The target is a bacterial four helix bundle protein.

Target sequence: MTDIKSHKDLKVWQESMDLVTDIYELVQNFPAEEKYNLTSQIKRSAVSIPSNIAEGAGRKSNLEFIQFLNIASGSLSELETQLEIALRLKFITENEELFKKIIFIRIMITNLKKSLSNKPSSPL

Starting nanobody binder, numbered sequentially along the chain: QLQLVESGGGLVQAGGSMRLSCAASGTLDGFIVGWHRQAPGKQRELVAKILGDTTYYDDSVKGRFTISRDNTKNTVYLQMNSLKVEDTAVYYCAASDSFLAPLTYWGQGTQVTVSS

This is the structural model for those sequences.
Amino acid sequence: MTDIKSHKDLKVWQESMDLVTDIYELVQNFPAEEKYNLTSQIKRSAVSIPSNIAEGAGRKSNLEFIQFLNIASGSLSELETQLEIALRLKFITENEELFKKIIFIRIMITNLKKSLSNKPSSPL
Amino acid sequence: QLQLVESGGGLVQAGGSMRLSCAASGTLDGFIVGWHRQAPGKQRELVAKILGDTTYYDDSVKGRFTISRDNTKNTVYLQMNSLKVEDTAVYYCAASDSFLAPLTYWGQGTQVTVSS
């Protein structure tokens, strides 16, 4: 891992940024009355994922990085729940691809945490 | 250094089936493994990928192709059913570290030709 120069070298960050773009496109069709409710909550949860990955990658220790990855994982679960709510309210239609992206990102976070636990060197 | 070797390609009639294999020189644990294809005159495109037990398929192959893995053999498979002439391409196996970009390993490719 000697070539990592910033959080932008992390695949999980890159995939999380793409997810944010997908989420912002998705919610454009939500009812206007949700602007300050479900729409804003979904956007906040989505943005929190890459934000916490980036924050953790900038910390000095692997333990701190793992703590921020746990926060990112929590935001991912919150987003998943909010998308399930949107499905049940019929604001979106079935989108297996989007939920698969969420699962991929969760596994990537898990693999990164495992790698950090097994190699107690600085995160970046 | 992870090395990938594809096998199983060849000539098949439309409507037929074929299984591609991608054998790795080491563990695929922690890797996103995918199949890409490049048809004559076209750009390389993702066909399917797998991480753990989670799979993704391009719309053009959903319901016809199945990606799977055998971690005891460090091998990933692409089962291709109901083959069409437009599936004709060189199929490449690729493995990417699940958390670190741009680390990607590519195989040399295997030709799949679907005749009408």
């Amino acid at each position: 891992m000697t070539d990592i120069k910033s959080h932008k070298d992390l695949k999980v960050w890159q995939e999380s940024m793409d997810l944010v773009t997908d989420i912002y496109e998705l919610v454009q069709n939500f009812p206007a009355e949700e602007k300050y409710n479900l729409t804003s909550q979904i956007k906040r949860s989505a943005v929190s994922i890459p934000s916490n990955i980036a924050e953790g990658a900038g910390r000095k220790s692997n333990l701190e990085f793992i703590q921020f990855l746990n926060i990112a994982s929590g935001s991912l679960s919150e987003l998943e729940t909010q998308l399930e709510i949107a499905l049940r309210l019929k604001f979106i239609t079935e989108n297996e691809e989007l939920f698969k992206k969420i699962i991929f990102i969760r596994i990537m976070i898990t693999n990164l945490k495992k790698s950090l636990s097994n190699k107690p060197s600085s995160p970046l | 250094q992870l090395q990938l070797v594809e096998s199983g390609g060849g000539l098949v009639q439309a409507g037929g089936s074929m299984r591609l294999s991608c054998a790795a020189s080491g563990t695929l644990d922690g890797f996103i493994v995918g199949w890409h294809r490049q048809a004559p005159g076209k750009q390389r495109e993702l066909v399917a990928k797998i991480l753990g037990d989670t799979t993704y398929y391009d719309d053009s192959v959903k319901g016809r192709f199945t990606i799977s893995r055998d971690n005891t053999k460090n091998t990933v498979y692409l089962q291709m059913n109901s083959l069409k002439v437009e599936d004709t391409a060189v199929y490449y196996c690729a493995a990417s570290d699940s958390f670190l970009a741009p680390l990607t390993y590519w195989g040399q490719g295997t030709q799949v030709t679907v005749s009408s």

All structures here are predicted, and every outcome is computed from their interfaces rather than measured.

## Candidate 1

Problem: What does Y56G/S98Y do to the starting binder, the first template?

Solution: Predicted affinity decreases. In the template, Y56 in CDR2 rests against target E97, and S98 in CDR3 hydrogen-bonds to target N111. Removing one ring and adding another may disturb both sites, but the candidate cannot be placed reliably on the target.

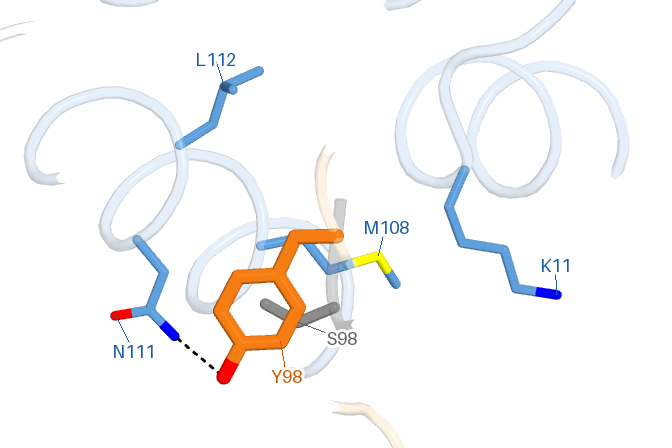
S98Y near target M108 and N111, with the old side chain gray, the new one orange and target residues blue. These views use one predicted model apiece and draw its polar contacts as dashes; the text goes by what most predictions agree on, which may be fewer bonds.

## Candidate 2

Problem: How does T54A/Y56W/F99I compare with the same template?

Solution: It is a far better predicted binder and becomes the template. The larger W56 hydrogen-bonds to target E97 and reaches target K100 and F104, plausibly burying more surface. A54 keeps target F104 but loses I103. I99 gives up target M1 and S115 while retaining N111, L112 and the backbone hydrogen bond with K11. Elsewhere, binder L51 gains target M108, and binder K62 forms a salt bridge with target E96. No single substitution can take the credit.

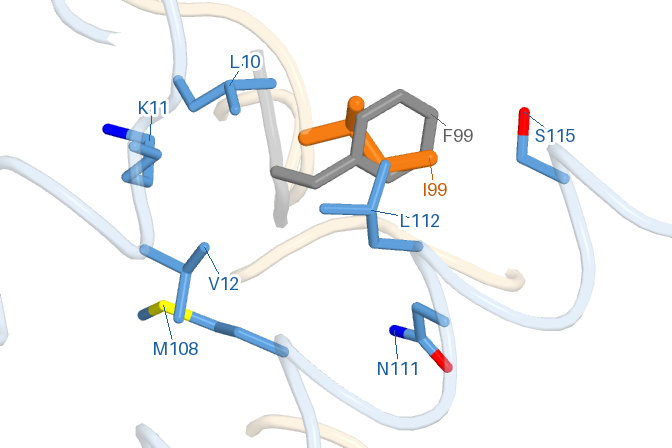
F99I among target K11, N111, L112 and S115.

## Candidate 3

Problem: What follows from L51S/T55Q in CDR2?

Solution: Predicted affinity decreases sharply. The template's L51 covers target F104, I107 and M108, while T55 bonds through its backbone to target K100. Serine is probably too small and polar for that hydrophobic patch, though no dependable pose is available to show it.

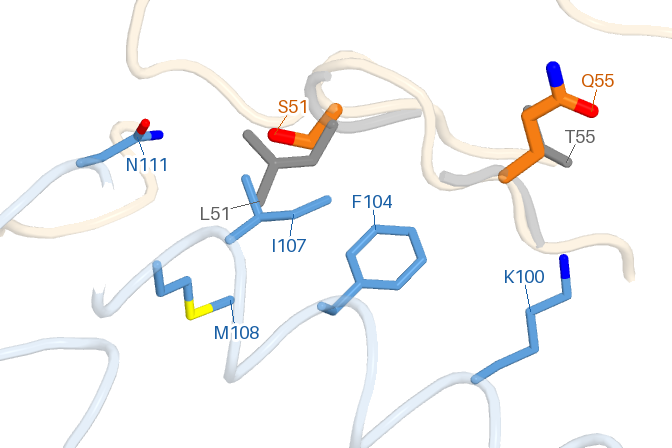
L51S/T55Q laid onto the template's pose, near target K100, F104, I107 and M108.

## Candidate 4

Problem: S96E/D97S shifts a negative charge along CDR3. What happens?

Solution: The pair is predicted to be helpful and joins the template. Binder S96 only grazes target K11, whereas the longer E96 lies against it and forms a salt bridge. Binder position 97 remains marginal, so the new charge pairing is the likelier cause.

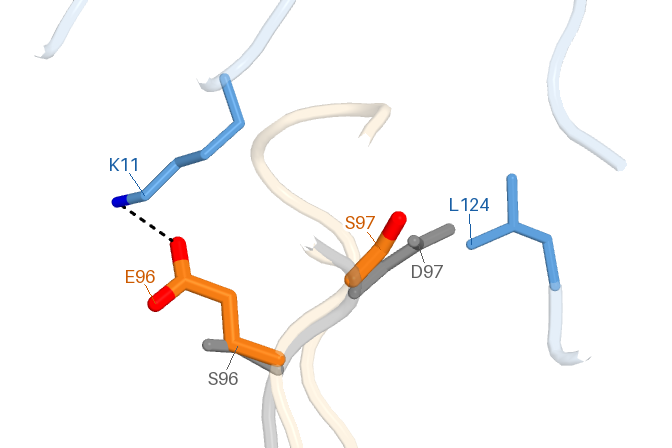
S96E/D97S beside target K11 and L124.

## Candidate 5

Problem: How does T55F/I99S/L103Y fare?

Solution: This is a much poorer predicted binder. S99 keeps the backbone bond with target K11 but loses isoleucine's contact with target L112, and binder A101 no longer rests on K11. F55 retains its backbone bond and binder position 103 stays off the interface, which points tentatively to position 99.

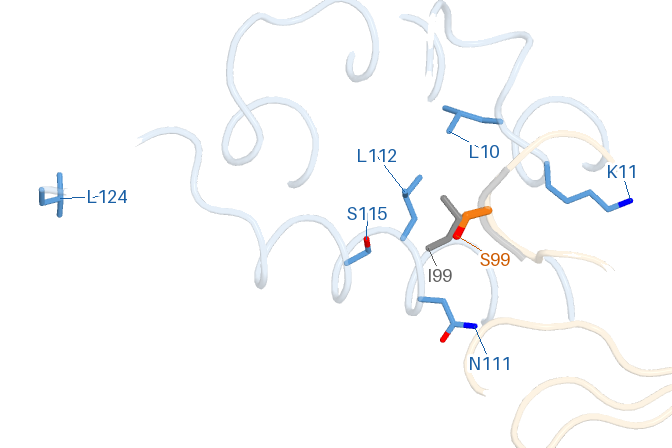
I99S near target K11, N111 and L112.

## Candidate 6

Problem: What is the effect of G30E/I99Q?

Solution: The pair is predicted to be harmful. Q99 keeps isoleucine's contacts and adds a hydrogen bond to the backbone of target N111, but binder S98 loses its own bond to that residue. E30, like glycine, only brushes it. The exchange of bonds may be unfavorable.

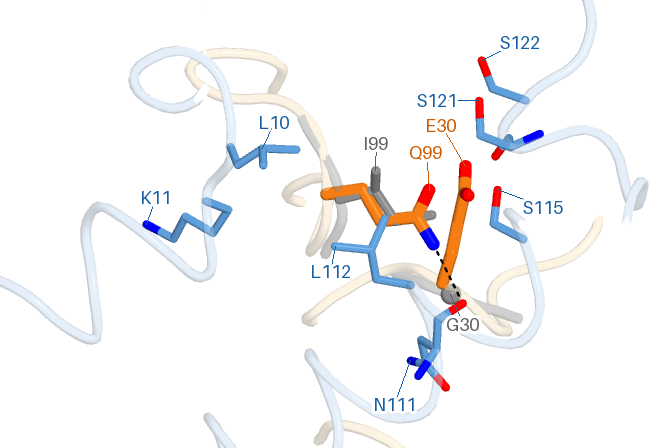
G30E/I99Q around target K11, N111 and L112.

## Candidate 7

Problem: Where does F31A/L51V/L100Y stand against the template?

Solution: Predicted affinity decreases greatly. The shorter V51 misses target M108, Y100 leaves target I4, and binder E96 stops packing against target K11. New contacts from binder L2 and Y105 to target L124 apparently do not compensate.

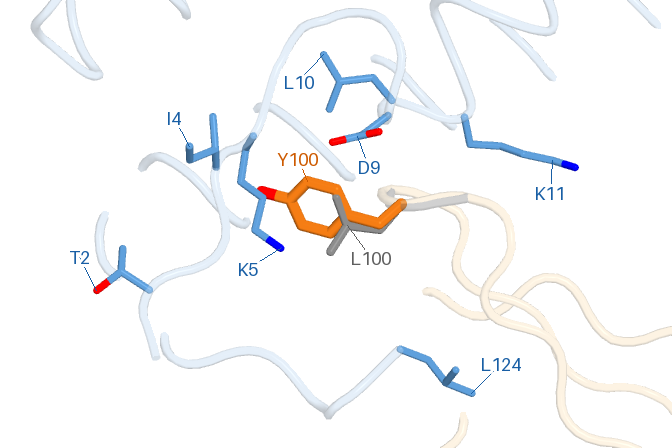
L100Y near target I4, D9 and K11.

## Candidate 8

Problem: What comes of F31W/S98Q/L100Y?

Solution: The candidate is a far poorer predicted binder. Q98 still hydrogen-bonds to target N111, Y100 keeps target I4 and adds M1, and position 31 has no stable contact before or after. These contacts do not explain the loss.

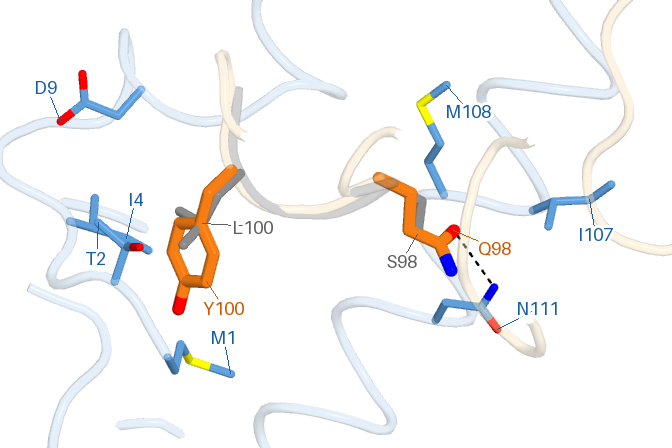
S98Q and L100Y with target M1, I4 and N111.

## Candidate 9

Problem: How does the template respond to G52D/L100I?

Solution: The pair is predicted to be harmless, but brings no gain and is not kept. I100 meets target I4 as leucine does, suggesting that a similar aliphatic side chain serves there. D52 picks up target I107, while binder L51 loses target M108.

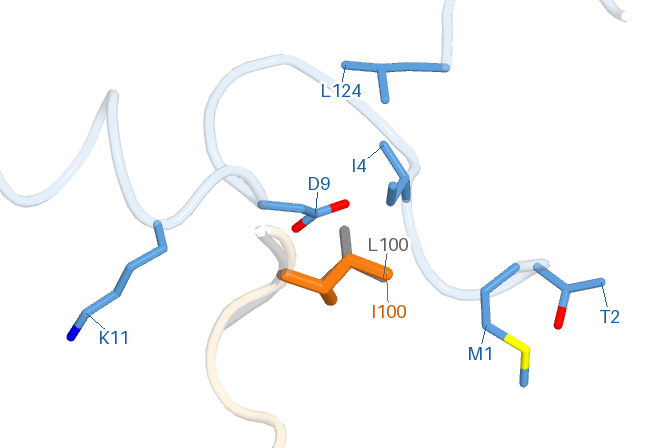
L100I beside target I4 and D9.

## Candidate 10

Problem: What does L51Y/L100M do?

Solution: It is predicted to be very harmful. Y51 still covers the hydrophobic patch and adds a hydrogen bond to target N111. However, binder S98 loses its bond to N111, I99 loses target L112, and M100 lets go of target I4. Either substitution could be unsettling CDR3.

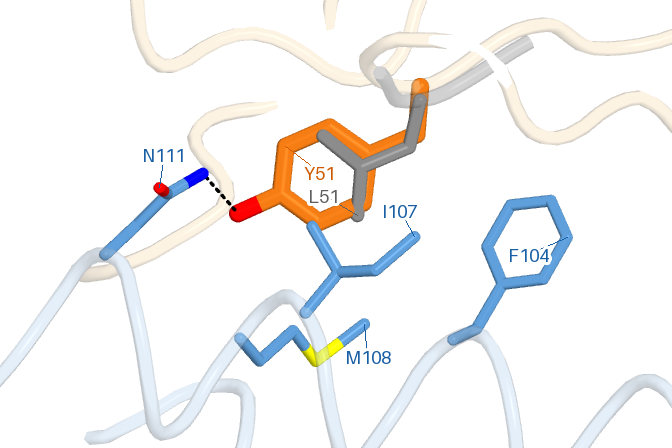
L51Y against target F104, I107, M108 and N111.

## Candidate 11

Problem: How does D29M/L51W compare?

Solution: Predicted affinity decreases steeply, and the binding pose is uncertain. The template's D29 has no lasting target contact, so tryptophan's bulk is the likelier cause, in the space where leucine meets target F104, I107 and M108.

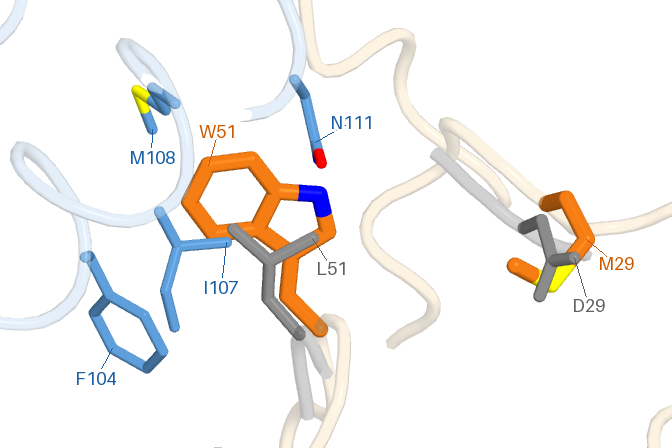
D29M/L51W with target F104, I107 and M108.

## Candidate 12

Problem: What results from G30W/S98N?

Solution: The result is a poorer predicted binder. W30 spreads over target N111, K114 and S115, where glycine makes almost no contact. N98 touches target M108 but lacks serine's hydrogen bond to N111, a loss that may outweigh the added surface.

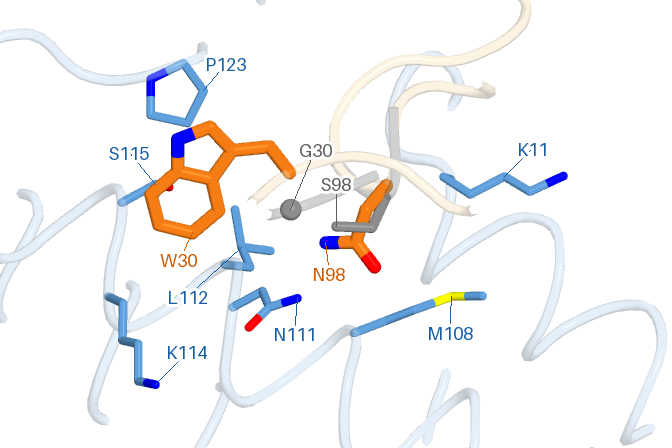
G30W/S98N near target M108, N111, K114 and S115.

## Candidate 13

Problem: What happens with L51P/W56Y/S97R?

Solution: The combination is predicted to be highly harmful, and yields no trustworthy pose. Proline may distort CDR2 where L51 covers the hydrophobic patch, and tyrosine may not reproduce W56's contacts with target E97 and F104. R97 could also bring positive charge near target K11.

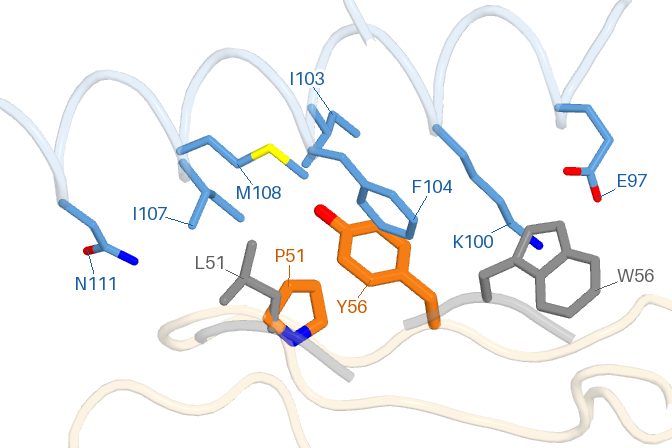
L51P and W56Y with target E97, F104, I107 and M108.

## Candidate 14

Problem: How does F31Y/A101V affect the binder?

Solution: Predicted affinity is essentially unchanged, and the template stays. V101 preserves alanine's backbone bond with target D9 and its contact with K11, and adds target Q14. Position 31 remains off the interface. There seems to be room for valine, without clear benefit.

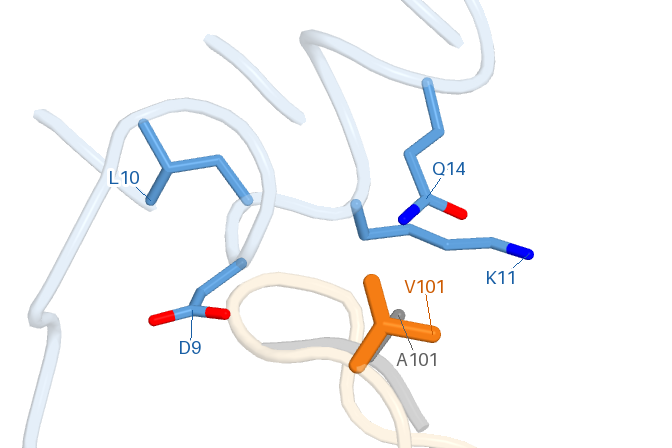
A101V beside target D9, K11 and Q14.

## Candidate 15

Problem: What is expected of T55A/L100V?

Solution: These substitutions are predicted to be harmless, roughly matching the template without replacing it. A55 keeps the bond to target K100, which uses the binder's backbone and so needs no threonine. V100 still reaches target I4 and also touches T2.

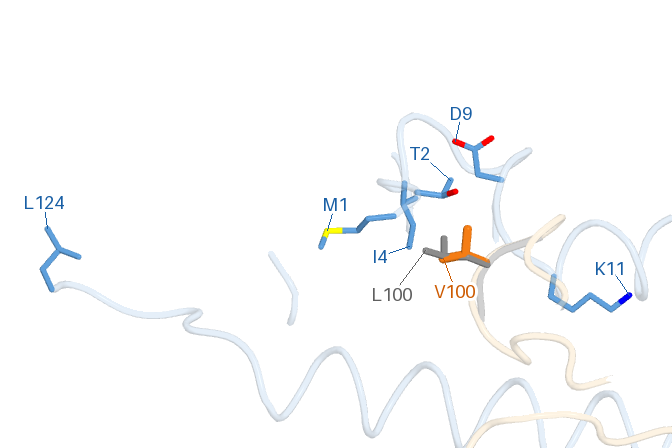
L100V near target T2 and I4.

## Candidate 16

Problem: How does D29L/K49W/S98I fare?

Solution: It is a much poorer predicted binder, with no reliable placement. Isoleucine cannot make serine's side-chain hydrogen bond to target N111, and tryptophan may crowd the spot where binder K49 meets target F104. Their effects cannot be separated from each other or from D29L.

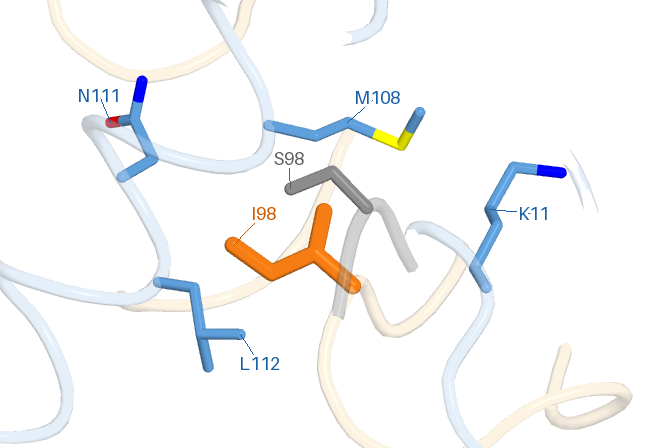
S98I among target M108, N111 and L112.

## Candidate 17

Problem: What does S97Y/I99A do in CDR3?

Solution: Predicted affinity decreases markedly. A99 touches target N111 and L112 but loses the backbone bond with target K11, while Y97 only skims target K11 and S115. Either substitution might shift the loop out of its backbone pairing.

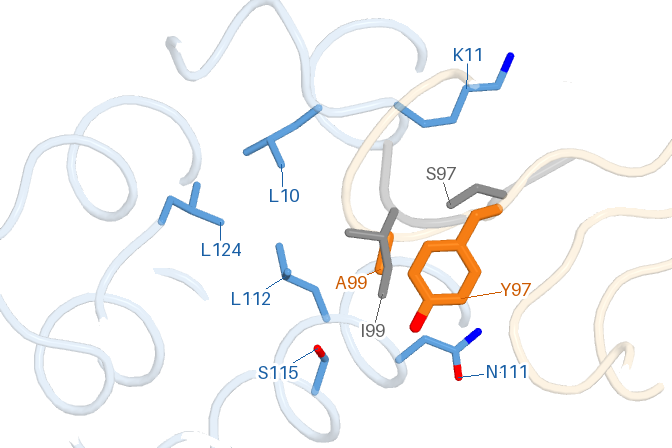
S97Y/I99A near target K11, N111, L112 and S115.

## Candidate 18

Problem: What follows from T55L/E96Q in the binder?

Solution: The pair is predicted to be harmful. Binder Q96 still lies against target K11, but a neutral hydrogen bond replaces the salt bridge. Since L55 keeps the backbone bond to target K100, the missing charge is the more plausible cause.

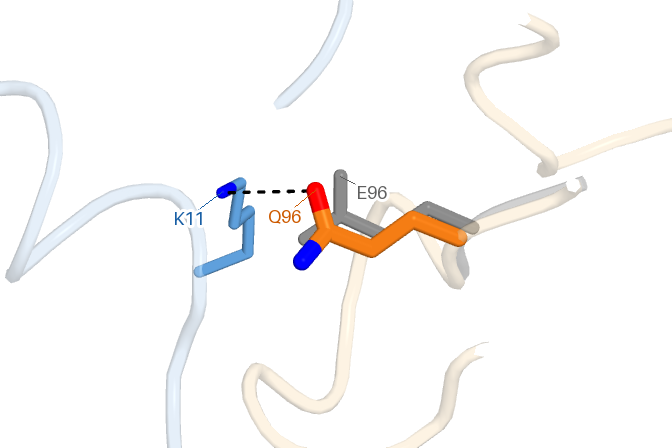
Binder E96Q beside target K11.

## Candidate 19

Problem: How does G30L/P102D compare with the template?

Solution: Predicted affinity increases, and both substitutions are kept. L30 settles against target N111, which glycine hardly reaches. D102 lightly touches target Q14, where proline has no stable contact, and binder A101 moves its packing from target K11 to Q14. The gain may come from leucine's added surface, an adjustment of CDR3, or both.

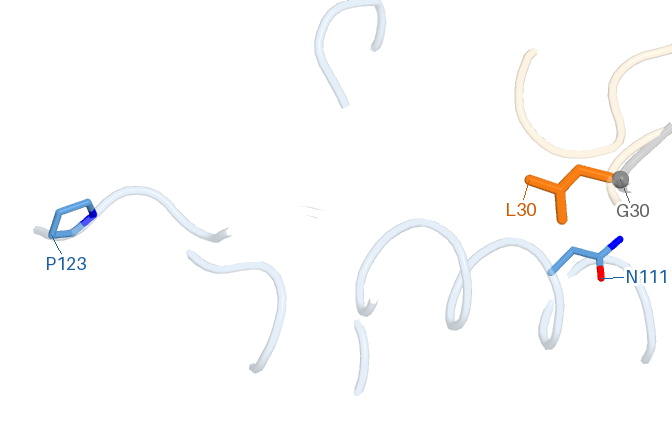
G30L near target N111 and P123.

## What the target wants

Candidate 19 is the best design overall and a far better predicted binder than the start. It carries G30L/T54A/Y56W/S96E/D97S/F99I/P102D, and its interface is modelled with confidence.

Final sequence: QLQLVESGGGLVQAGGSMRLSCAASGTLDLFIVGWHRQAPGKQRELVAKILGDATWYDDSVKGRFTISRDNTKNTVYLQMNSLKVEDTAVYYCAAESSILADLTYWGQGTQVTVSS

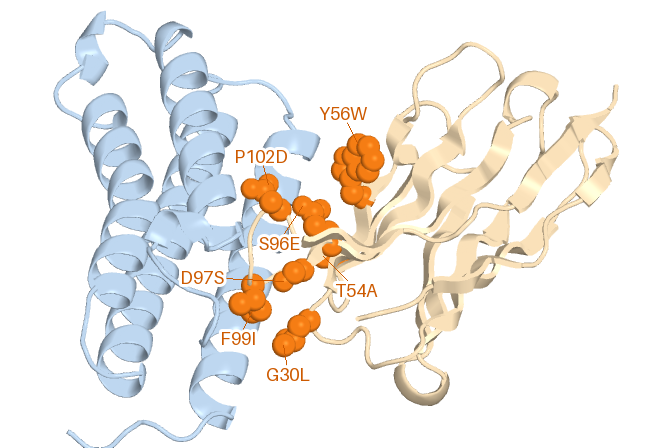
The final complex, with the target pale blue, the binder pale orange and side chains that differ from the start as orange spheres.

In CDR2, the predictions favor hydrophobic cover for the target helix bearing F104, I107 and M108. Binder L51 touches all three, with K49, A54 and W56 also gathered around F104. The tryptophan adds a hydrogen bond to target E97, while position 55 contributes through its backbone and tolerates alanine.

In CDR3, they favor glutamate at binder position 96 to pair with target K11, a small serine at 98 to bond with target N111, and isoleucine at 99 against target L112. A branched aliphatic residue at 100 suits target I4, and alanine or valine fits at 101. The backbones of 99 and 101 should stay paired with target K11 and D9. At the edge, binder L30 and D102 are favored together.

The predictions argue against replacing binder L51, enlarging S98, making position 99 small or polar, neutralizing binder E96, or putting tyrosine or methionine at 100. Each warning rests on combined substitutions, so those that recur across several candidates, as at 51, 98 and 99, deserve the most weight.